# Nanobody variants against a peptidyl-prolyl cis-trans isomerase

The nanobody covered a mixed surface on its target, a peptidyl-prolyl cis-trans isomerase from Acereae. Strands supplied isoleucines, a histidine and an arginine, a short helix added a tryptophan and a leucine, and polar loops lay alongside. All structures and binding outcomes described here were computed rather than measured.

Target sequence: MGKTSEKVQGSENIEEKTSEKVNPRVFFDLNIGGHPTGRLVIELFVDTTPIIAENFQALCTSEKGIGRNRMPLHYKGTIFHRMIPSSAFIGGDLTDFNGLGGESIYGDSFADENFVNKHTGPGILSMANTGPDFNDSQFLISNAKNEWLDGTNVVFGQVIEGFDVMKAVEKVGSISSLTSKPVMVANCGQLS

Starting binder, a 126-residue VHH: QVQLQESGGGLVQAGGSLRLSCAASGSVTSRNNYGWYRQAPGKEREFVAGIISSGKTHYADSVKGRFTISRDNAKNTVYLQMNSLKPEDTAVYYCAVARPGRGLIYLLLSDEYDYWGQGTQVTVSS

Computed backbone of the complex, before any changes:
């Protein structure tokens, strides 16, 4: 096999070489209660949801700078404002830090890209929309199989490392109120 | 500034059906989301069913397949059709309304509902 490819450089086979699709990997370093707890490594499904994947990736790297709400377009410092046991964690409000805000790299919001990928189990990332076609920066990380969200919340990635960290986050969650300890994205970025 | 009035509760034998209604008045629109919750004696209030502005629904596992939530936006009314009732369904059922702008996952969070009705008793005898 040939790997992969590569960007086409010439020799062989310019059979229009299909560039090999390699989904990027990003990370969150999480603090719980102010204490470093560990890293989530997240694969982004550029192959099926390139628009949403670019948004999430850029919010991990901060490459788009300051948004129109005069806040950094950057997940660093954001919190999981809801952590629902046996359901999902909700985060990514980079403007208000409480679930009432958010902003995408494309503007205030953008449309549902597609519903090809499904909520198949723990670790699935999907957008936390506020209604049809209203996606910003807020996201869900499933900690159960959430098939009831299929067709409503666009799936765009998955956790591939850090399930032990996810269990630690779940222990501070609640279905009736705010968490017992804050969970914060202390650092984030791109690995590949 | 929103009032919710539940109706349709009562006593029914196991296996029977009831249909609850919740009429909303005041500053509600088709963009509001609604939930039904219930509370049995000695237990915490629990999610039963919810519906968001787009019409998407979610149900607690204990009622899925037996209960159906629906809404009539022209009447600002939400319904809960309850079939195949069991004694474990005995509770006070509450309708609640949430502000617009929250996605489907938020139906599970009782503190996301700003207004609650007074409740209607459902009693299922064996």
């Amino acid at each position: 096999m040939g790997k992969t490819s590569e960007k086409v450089q010439g020799s062989e086979n310019i059979e229009e070489k299909t560039s090999e699709k390699v989904n990027p990997r990003v990370f969150f370093d999480l603090n719980i209660g102010g204490h470093p707890t560990g890293r989530l490594v997240i694969e982004l499904f550029v192959d099926t949801t390139p628009i949403i994947a670019e948004n999430f990736q850029a919010l991990c790297t901060s490459e788009k700078g300051i948004g129109r709400n005069r806040m950094p377009l950057h997940y660093k410092g954001t919190i999981f404002h809801r952590m629902i046991p046996s359901s999902a964690f909700i985060g990514g409000d980079l403007t208000d830090f409480n679930g009432l805000g958010g902003e995408s790299i494309y503007g205030d919001s953008f449309a549902d890209e597609n519903f090809v990928n499904k909520h198949t189990g723990p670790g699935i990332l999907s957008m936390a929309n506020t209604g049809p076609d209203f996606n910003d920066s807020q996201f869900l990380i499933s900690n159960a199989k959430n098939e009831w969200l299929d067709g409503t919340n666009v799936v765009f990635g998955q956790v591939i490392e850090g399930f032990d960290v996810m269990k630690a986050v779940e222990k501070v969650g609640s279905i009736s109120s705010l968490t017992s300890k804050p969970v914060m994205v202390a650092n984030c970025g791109q690995l590949s | 500034q929103v009032q919710l009035q539940e109706s349709g509760g009562g006593l029914v034998q196991a296996g029977g059906s009831l249909r609850l209604s919740c009429a909303a008045s005041g500053s509600v629109t088709s963009r509001n989301n609604y939930g039904w919750y219930r509370q049995a004696p000695g237990k915490e209030r629990e999610f039963v069913a919810g519906i968001i502005s787009s019409g998407k629904t979610h149900y607690a596992d204990s009622v899925k397949g037996r209960f159906t939530i629906s809404r009539d936006n022209a009447k600002n009314t939400v319904y809960l059709q309850m079939n195949s009732l069991k004694p474990e369904d005995t509770a006070v059922y509450y309708c609640a309304v949430a502000r617009p702008g929250r996605g489907l996952i938020y139906l599970l969070l009782s503190d996301e509902y700003d207004y609650w009705g007074q409740g209607t008793q459902v009693t299922v005898s064996s």

Residues are numbered sequentially along each chain, without an antibody numbering scheme. At the start, the binder's CDR3 made most of the contacts. Its L104, I105 and L108 gathered around target W148, joined by H58 from CDR2, while its D111 and E112 formed salt bridges with target R82.

A script chose the mutations, all of them in the binder. Each variant was built from and compared with the template, meaning the best design up to that point.

## 1. G101F and L109Q

The G101F/L109Q form of the binder was predicted to grip the target far less tightly. In CDR3, G101 had only grazed target T130, whereas L109 had rested against target R82, I84 and I175. The variant could not be placed reliably, so its contacts were unknown. Either a polar glutamine on that greasy patch or a bulky ring replacing glycine could have been responsible. The template was unchanged.

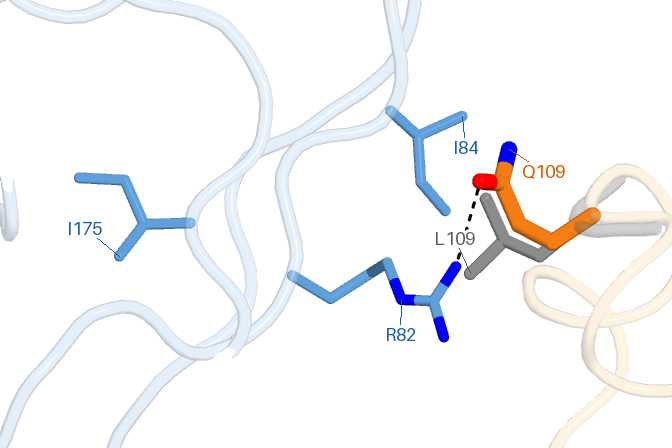
L109Q beside target R82, I84 and I175, with the old side chain gray, the new one orange and target residues blue. Dashes in these pictures mark polar contacts in a single prediction; the text counts only contacts that most of the models share.

## 2. L104M and Y106M

According to the prediction, L104M with Y106M made the binder no better or worse at holding the target. M104 kept leucine's contacts with target W148 and L149 but lost T152. M106 still lay against target I90, without tyrosine's hydrogen bond to H81. Elsewhere, binder K56 gained a hydrogen bond to the target W148 backbone and contact with T152, while binder R102 lost its bond to target G99. Gains and losses may have cancelled, and neither mutation was kept.

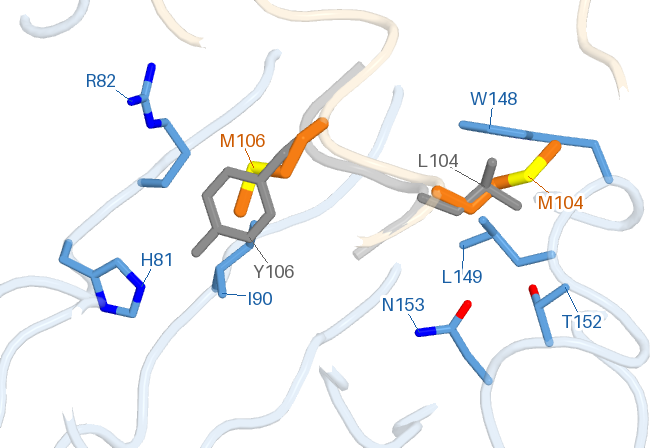
L104M and Y106M among target H81, I90, W148, L149 and T152.

## 3. L104R, L108N and L109F

With L104R, L108N and L109F, the modelled binder held the target much less firmly. Leucines 104 and 108 had both touched target W148, and L109 had covered target I84. No dependable pose emerged. Putting charged and polar groups beside the tryptophan plausibly spoiled its nonpolar surroundings, although the larger ring at 109 may also have contributed. The starting design remained the template.

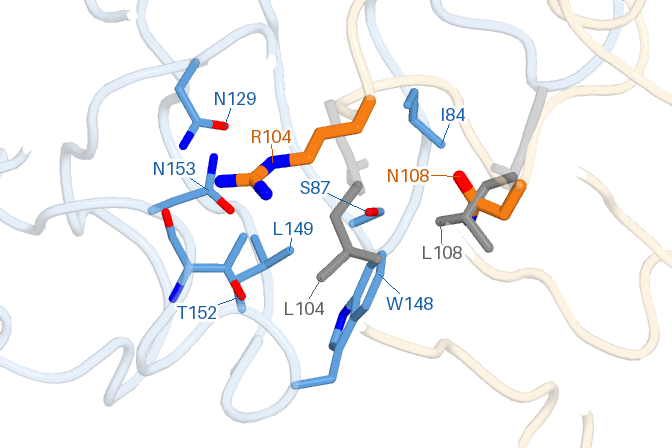
L104R and L108N overlaid on the template's pose, near target I84, W148, L149 and T152.

## 4. S54N and L104V

Introducing S54N and L104V gave a predicted improvement in binding. In CDR2, S54 had made no lasting contact, and N54 just reached target T152. The shorter V104 gave up T152 but retained target W148 and L149. Binder I52 and K56 now met W148 and binder L108 reached target I84, while binder I105 left W148. Valine may have let its neighbors settle closer, though its effect was not separated from asparagine's. This variant became the template.

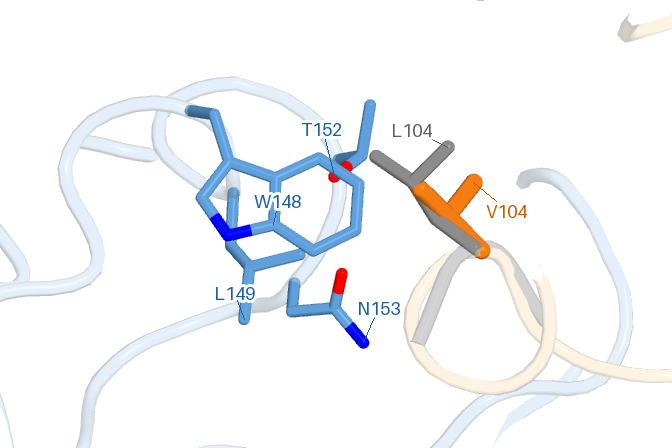
L104V beside target W148, L149, T152 and N153.

## 5. N54F, I105V and L107N

N54F, I105V and L107N together were expected to leave the binder binding far less tightly. In the template, N54 had skimmed target T152, I105 had lain against target I90 and L140, and L107 against target W148. The variant's position was too uncertain to read contacts from. Shortening 105 and making 107 polar could both have weakened nonpolar packing, and F54 may have been too large. All were discarded.

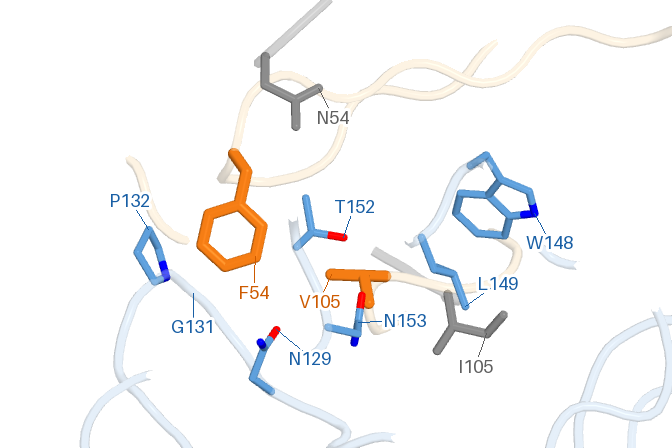
I105V and N54F near target P132, W148, L149 and T152.

## 6. R102F, Y106F and L109K

The R102F/Y106F/L109K form was computed to grip the target much more weakly. Binder R102 had hydrogen-bonded to the target G99 backbone and Y106 to target H81, which phenylalanine side chains cannot do. Lysine also put a positive charge where L109 had touched target R82 and I84. Repulsion from R82 was plausible, but no trustworthy pose was available to show it. The template stood.

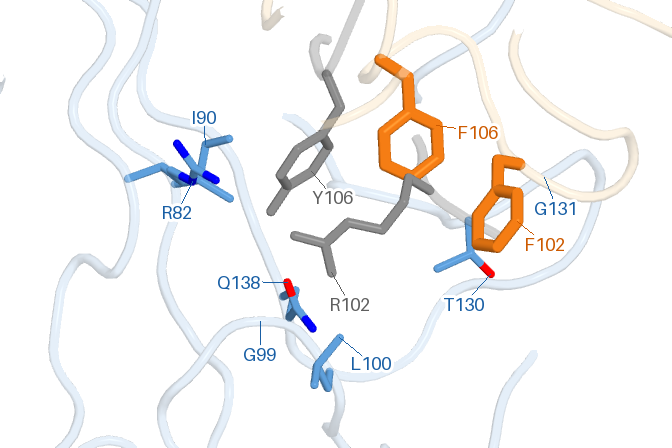
R102F and Y106F overlaid on the template's pose, with target R82, I90, G99 and T130.

## 7. K56N and Y106S

In the prediction, K56N with Y106S left the binder about as good at holding the target as before. K56 had leaned on target W148 and D150, whereas N56 hydrogen-bonded to the W148 backbone. Serine at 106 lost both the bond to target H81 and the contact with I90. As in variant 2, the tyrosine appeared replaceable, though a new bond from position 56 may have compensated both times. Neither mutation was adopted.

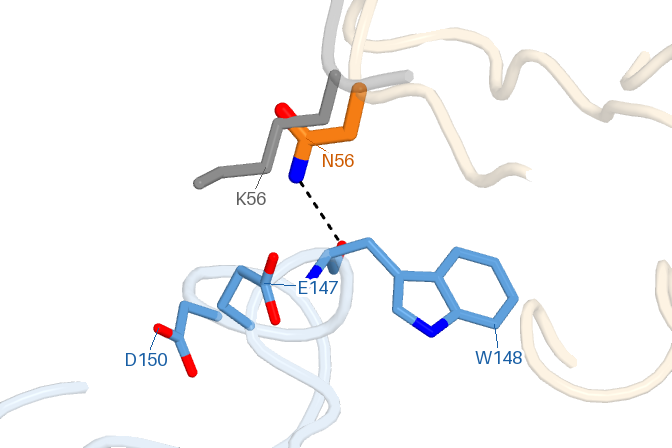
K56N next to target E147, W148 and D150.

## 8. H58M and L107F

With H58M and L107F, the binder was predicted to hold the target far less firmly. M58 touched target W148 as histidine had, but F107 lost leucine's contact with that ring, and binder V104 slipped off target L149. Binder K56 gained a hydrogen bond to the target D150 backbone, and binder I105 reached target I84 and W148. The fit around the tryptophan may have suffered, although the contacts alone did not explain so large a drop. The template was retained.

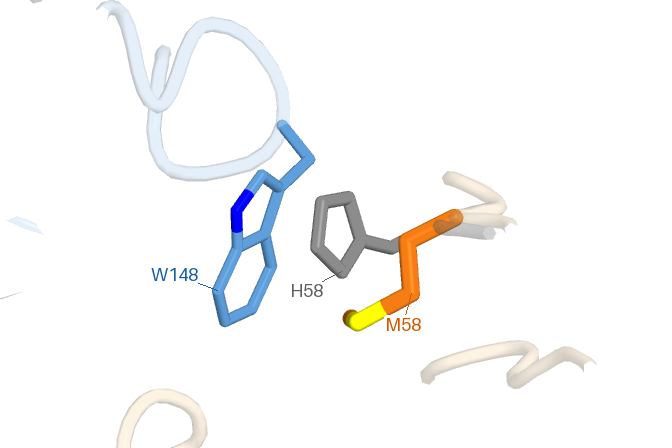
H58M against target W148.

## 9. G101L and L107M

G101L and L107M brought a steep decline in computed binding. L101 brushed target T130 as glycine had, and M107 preserved the contact with target W148. Binder I105 shifted from target I90 toward I84 and L149. These modest changes offered no clear explanation, though a hydrophobic side chain at 101 may have altered how CDR3 sat. The pair was dropped.

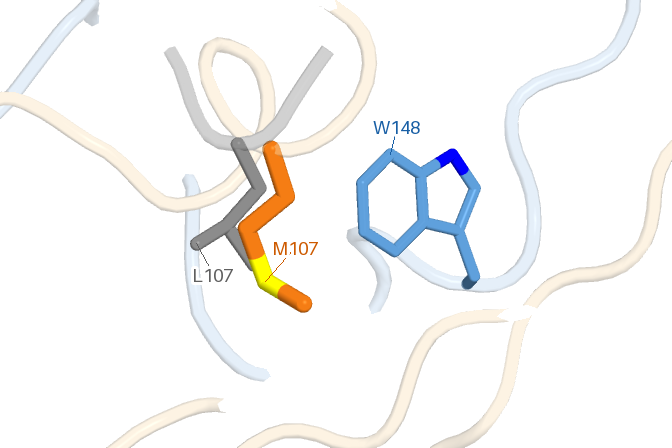
L107M beside target W148.

## 10. I52P and V104A

I52P with V104A probably left the binder binding less tightly, going by the model. Proline in CDR2 lost the contact I52 had made with target W148. Alanine still touched W148 but no longer reached target L149. Both mutations thinned the nonpolar cover over the helix, which a new contact between binder N54 and target P132 apparently could not offset. Variant 4 remained the template.

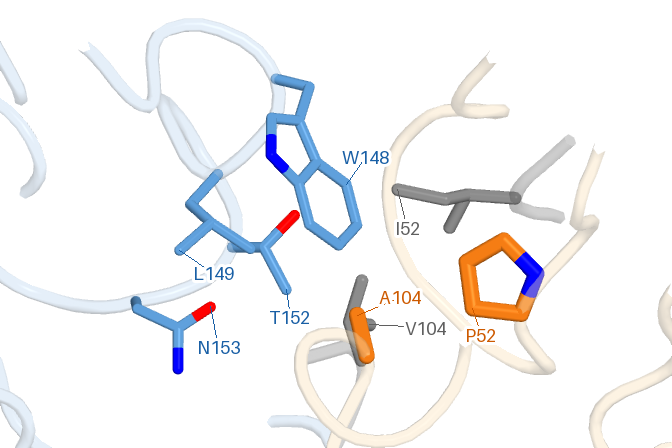
V104A and I52P with target W148, L149, T152 and N153.

## 11. Y34F and G103T

The Y34F/G103T form was predicted to grip the target more tightly. Position 34, in CDR1, made no persistent contact before or after. G103 had merely grazed target N129 and T130, but T103 nestled against A128 and hydrogen-bonded to the N129 backbone and to N153. A small polar side chain seemed well matched to these loops, making G103T the likelier contributor, though it was not tested alone.

Binder N54 also gained a hydrogen bond to target T152, and binder Y106 met target R82. Binder V104 traded target L149 for T152, while binder I105 left target L140. Both mutations passed into the new template.

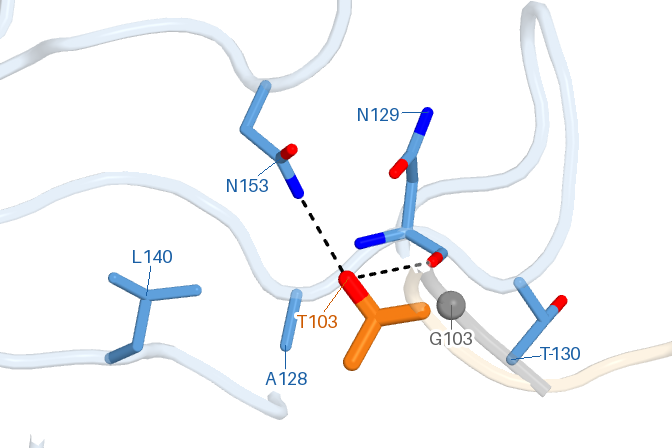
G103T among target A128, N129, T130 and N153.

## 12. V28I, S110P and D114K

According to the model, V28I, S110P and D114K made the binder no better or worse at holding the target. Neither position 28 in CDR1 nor positions 110 and 114 in CDR3 engaged the target, before or after. Binder E112 gained some packing against target R82. Even the charge reversal at 114 was tolerated, presumably because it lay outside the interface. None was carried forward.

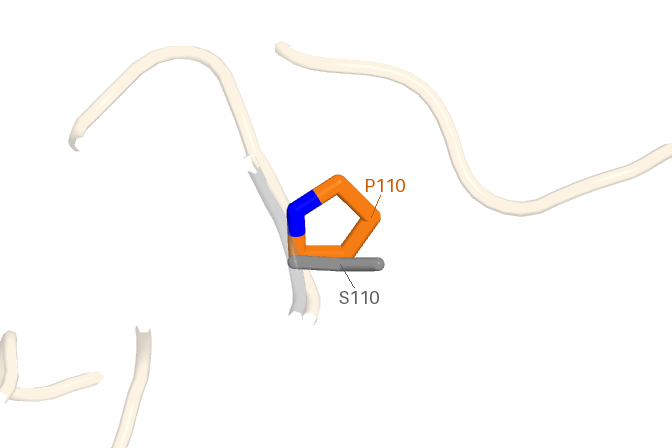
S110P, with no target residue close enough to be drawn.

## 13. R31D and S110P

With R31D and S110P, the modelled binder held the target about as firmly. Both positions stayed out of contact, and the interface was unchanged. Reversing a charge in CDR1 and stiffening CDR3 with proline seemed to cost little at these sites. Variant 11 stayed as the template.

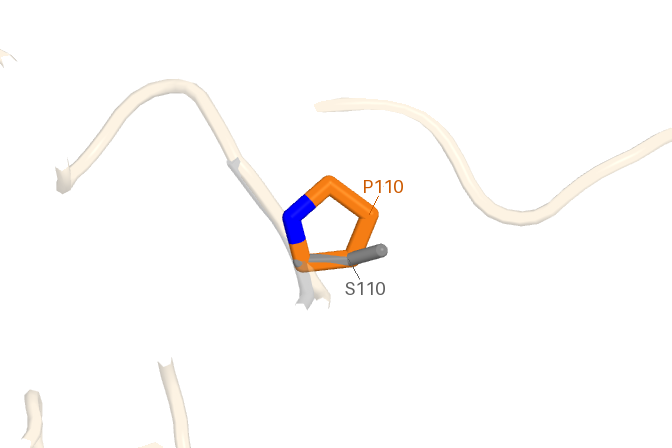
S110P, without any target residue near enough to show.

## 14. H58I and T103H

Introducing H58I and T103H produced a large predicted decline in binding. Binder H58 had rested on target W148, and T103 had fitted against target A128 while bonding to N129 and N153. The model found no convincing placement for the variant. Histidine may have been too bulky for threonine's niche, but replacing H58 had also accompanied the decline in variant 8. Both mutations were set aside.

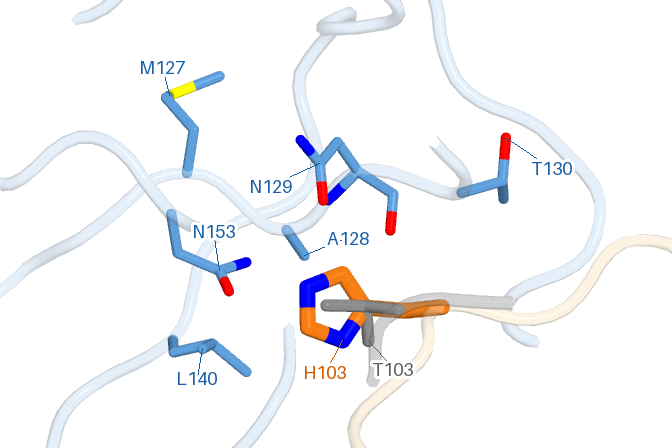
T103H near target A128, N129, L140 and N153.

## 15. G101E and T103S

G101E and T103S were expected to leave the binder binding about as tightly. E101 only skimmed target T130, like glycine. S103 kept the contact with target A128 and the hydrogen bond to N153, and bonded to N129 backbone to backbone. Binder I105 regained target L140 as binder Y106 left target R82. Threonine's extra methyl group thus appeared dispensable. The template did not change.

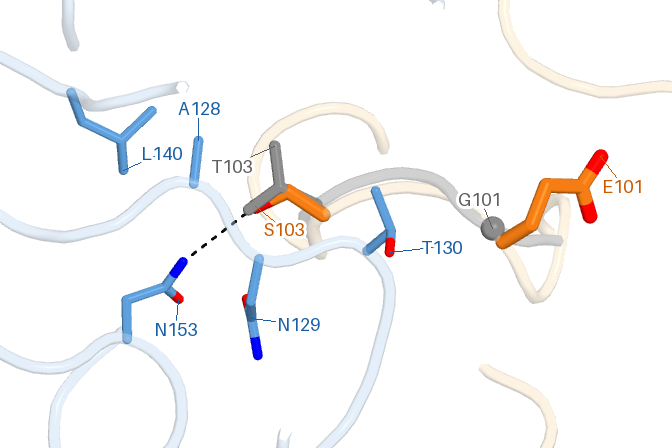
T103S and G101E with target A128, N129, T130 and N153.

## 16. R102I and L107F

The R102I/L107F form was computed to grip the target far less tightly. I102 exchanged arginine's hydrogen bond to target G99 for a backbone bond with T130. F107 pressed against target W148, which leucine had only brushed in this template, but binder N54 and V104 both lost target T152. Either mutation could have displaced the loops, and the added contact with the tryptophan did not rescue the variant. It was not kept.

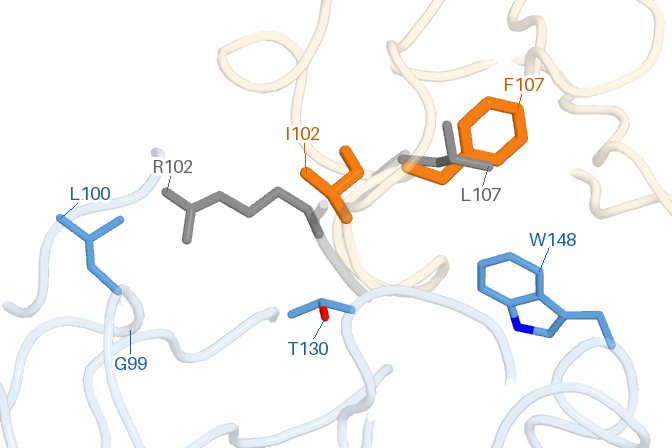
R102I and L107F near target G99, L100, T130 and W148.

## 17. Y106R and D111E

By the prediction, Y106R with D111E made the binder much worse at holding the target. Binder Y106 had bonded to target H81 and lain against R82 and I90, while D111 had formed a salt bridge with R82. No reliable complex was obtained. Since methionine and serine had been tolerated at 106, a positive charge near R82 was a likelier problem than the missing ring. The longer E111 might also have misaligned the salt bridge. The template was kept.

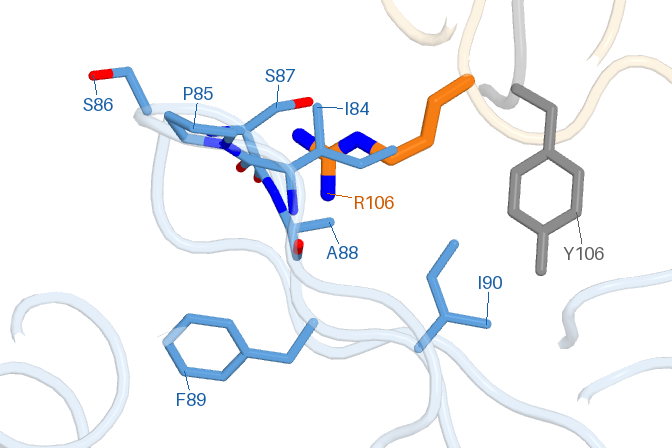
Y106R overlaid on the template's pose, beside target I84, S87, A88 and I90.

## 18. G101D, L107M and S110P

With G101D, L107M and S110P, the binder was predicted to hold the target more firmly. D101 and M107 stayed in glancing contact with target T130 and W148 respectively, and P110 newly brushed target I175. Binder V104 regained close contact with target W148 and L149, suggesting that CDR3 had settled better against the helix. No single mutation could take the credit, as S110P had appeared in neutral variants and L107M in a much weaker one. All three were carried forward.

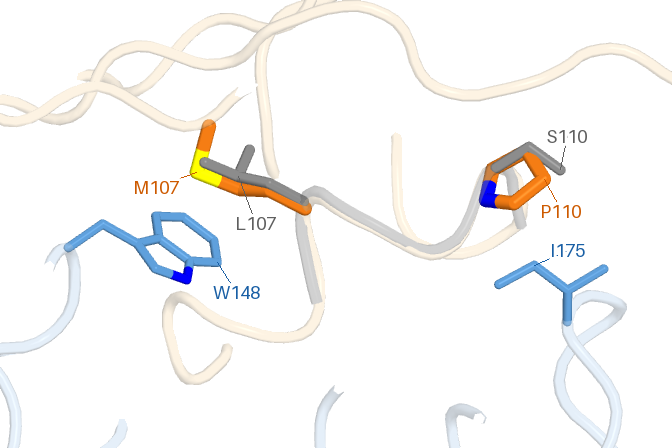
L107M and S110P with target W148 and I175.

## Final design

Variant 18 was the best overall, with a confidently modelled interface and far better predicted binding than the starting design. It carried Y34F, S54N, G101D, G103T, L104V, L107M and S110P.

Final sequence: QVQLQESGGGLVQAGGSLRLSCAASGSVTSRNNFGWYRQAPGKEREFVAGIISNGKTHYADSVKGRFTISRDNAKNTVYLQMNSLKPEDTAVYYCAVARPDRTVIYMLLPDEYDYWGQGTQVTVSS

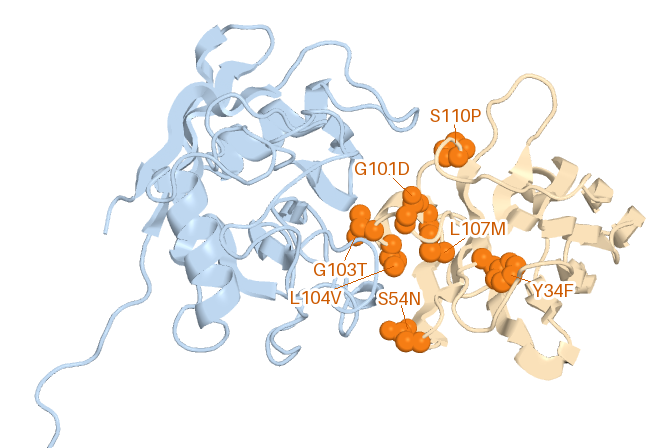
The final complex, with the target pale blue, the binder pale orange and side chains that differ from the start as orange spheres.

## What the target wants from a binder

Because mutations always came in groups, these preferences are inferences. The predictions favored close cover of target W148 by binder K56, H58, V104, I105 and L108, with I105 also reaching target I84, A88, I90 and L149. Position 104 suited a medium-sized nonpolar side chain, and alanine or arginine there accompanied declines.

At the target's polar loops, the predictions favored threonine or serine at binder 103, bonding to target N129 and N153, and asparagine at binder 54, bonding to target T152. Around target R82, they favored acidic residues at binder 111 and 112, with leucine at 109. Binder 106 was more flexible, accepting methionine or serine alongside other changes.

Predicted binding fell sharply whenever binder H58, R102 or L109 was replaced. The predictions also argued against large hydrophobic residues at binder 101, where acidic ones were tolerated, against rings at 54, 103 and 107, and against new positive charge near target R82.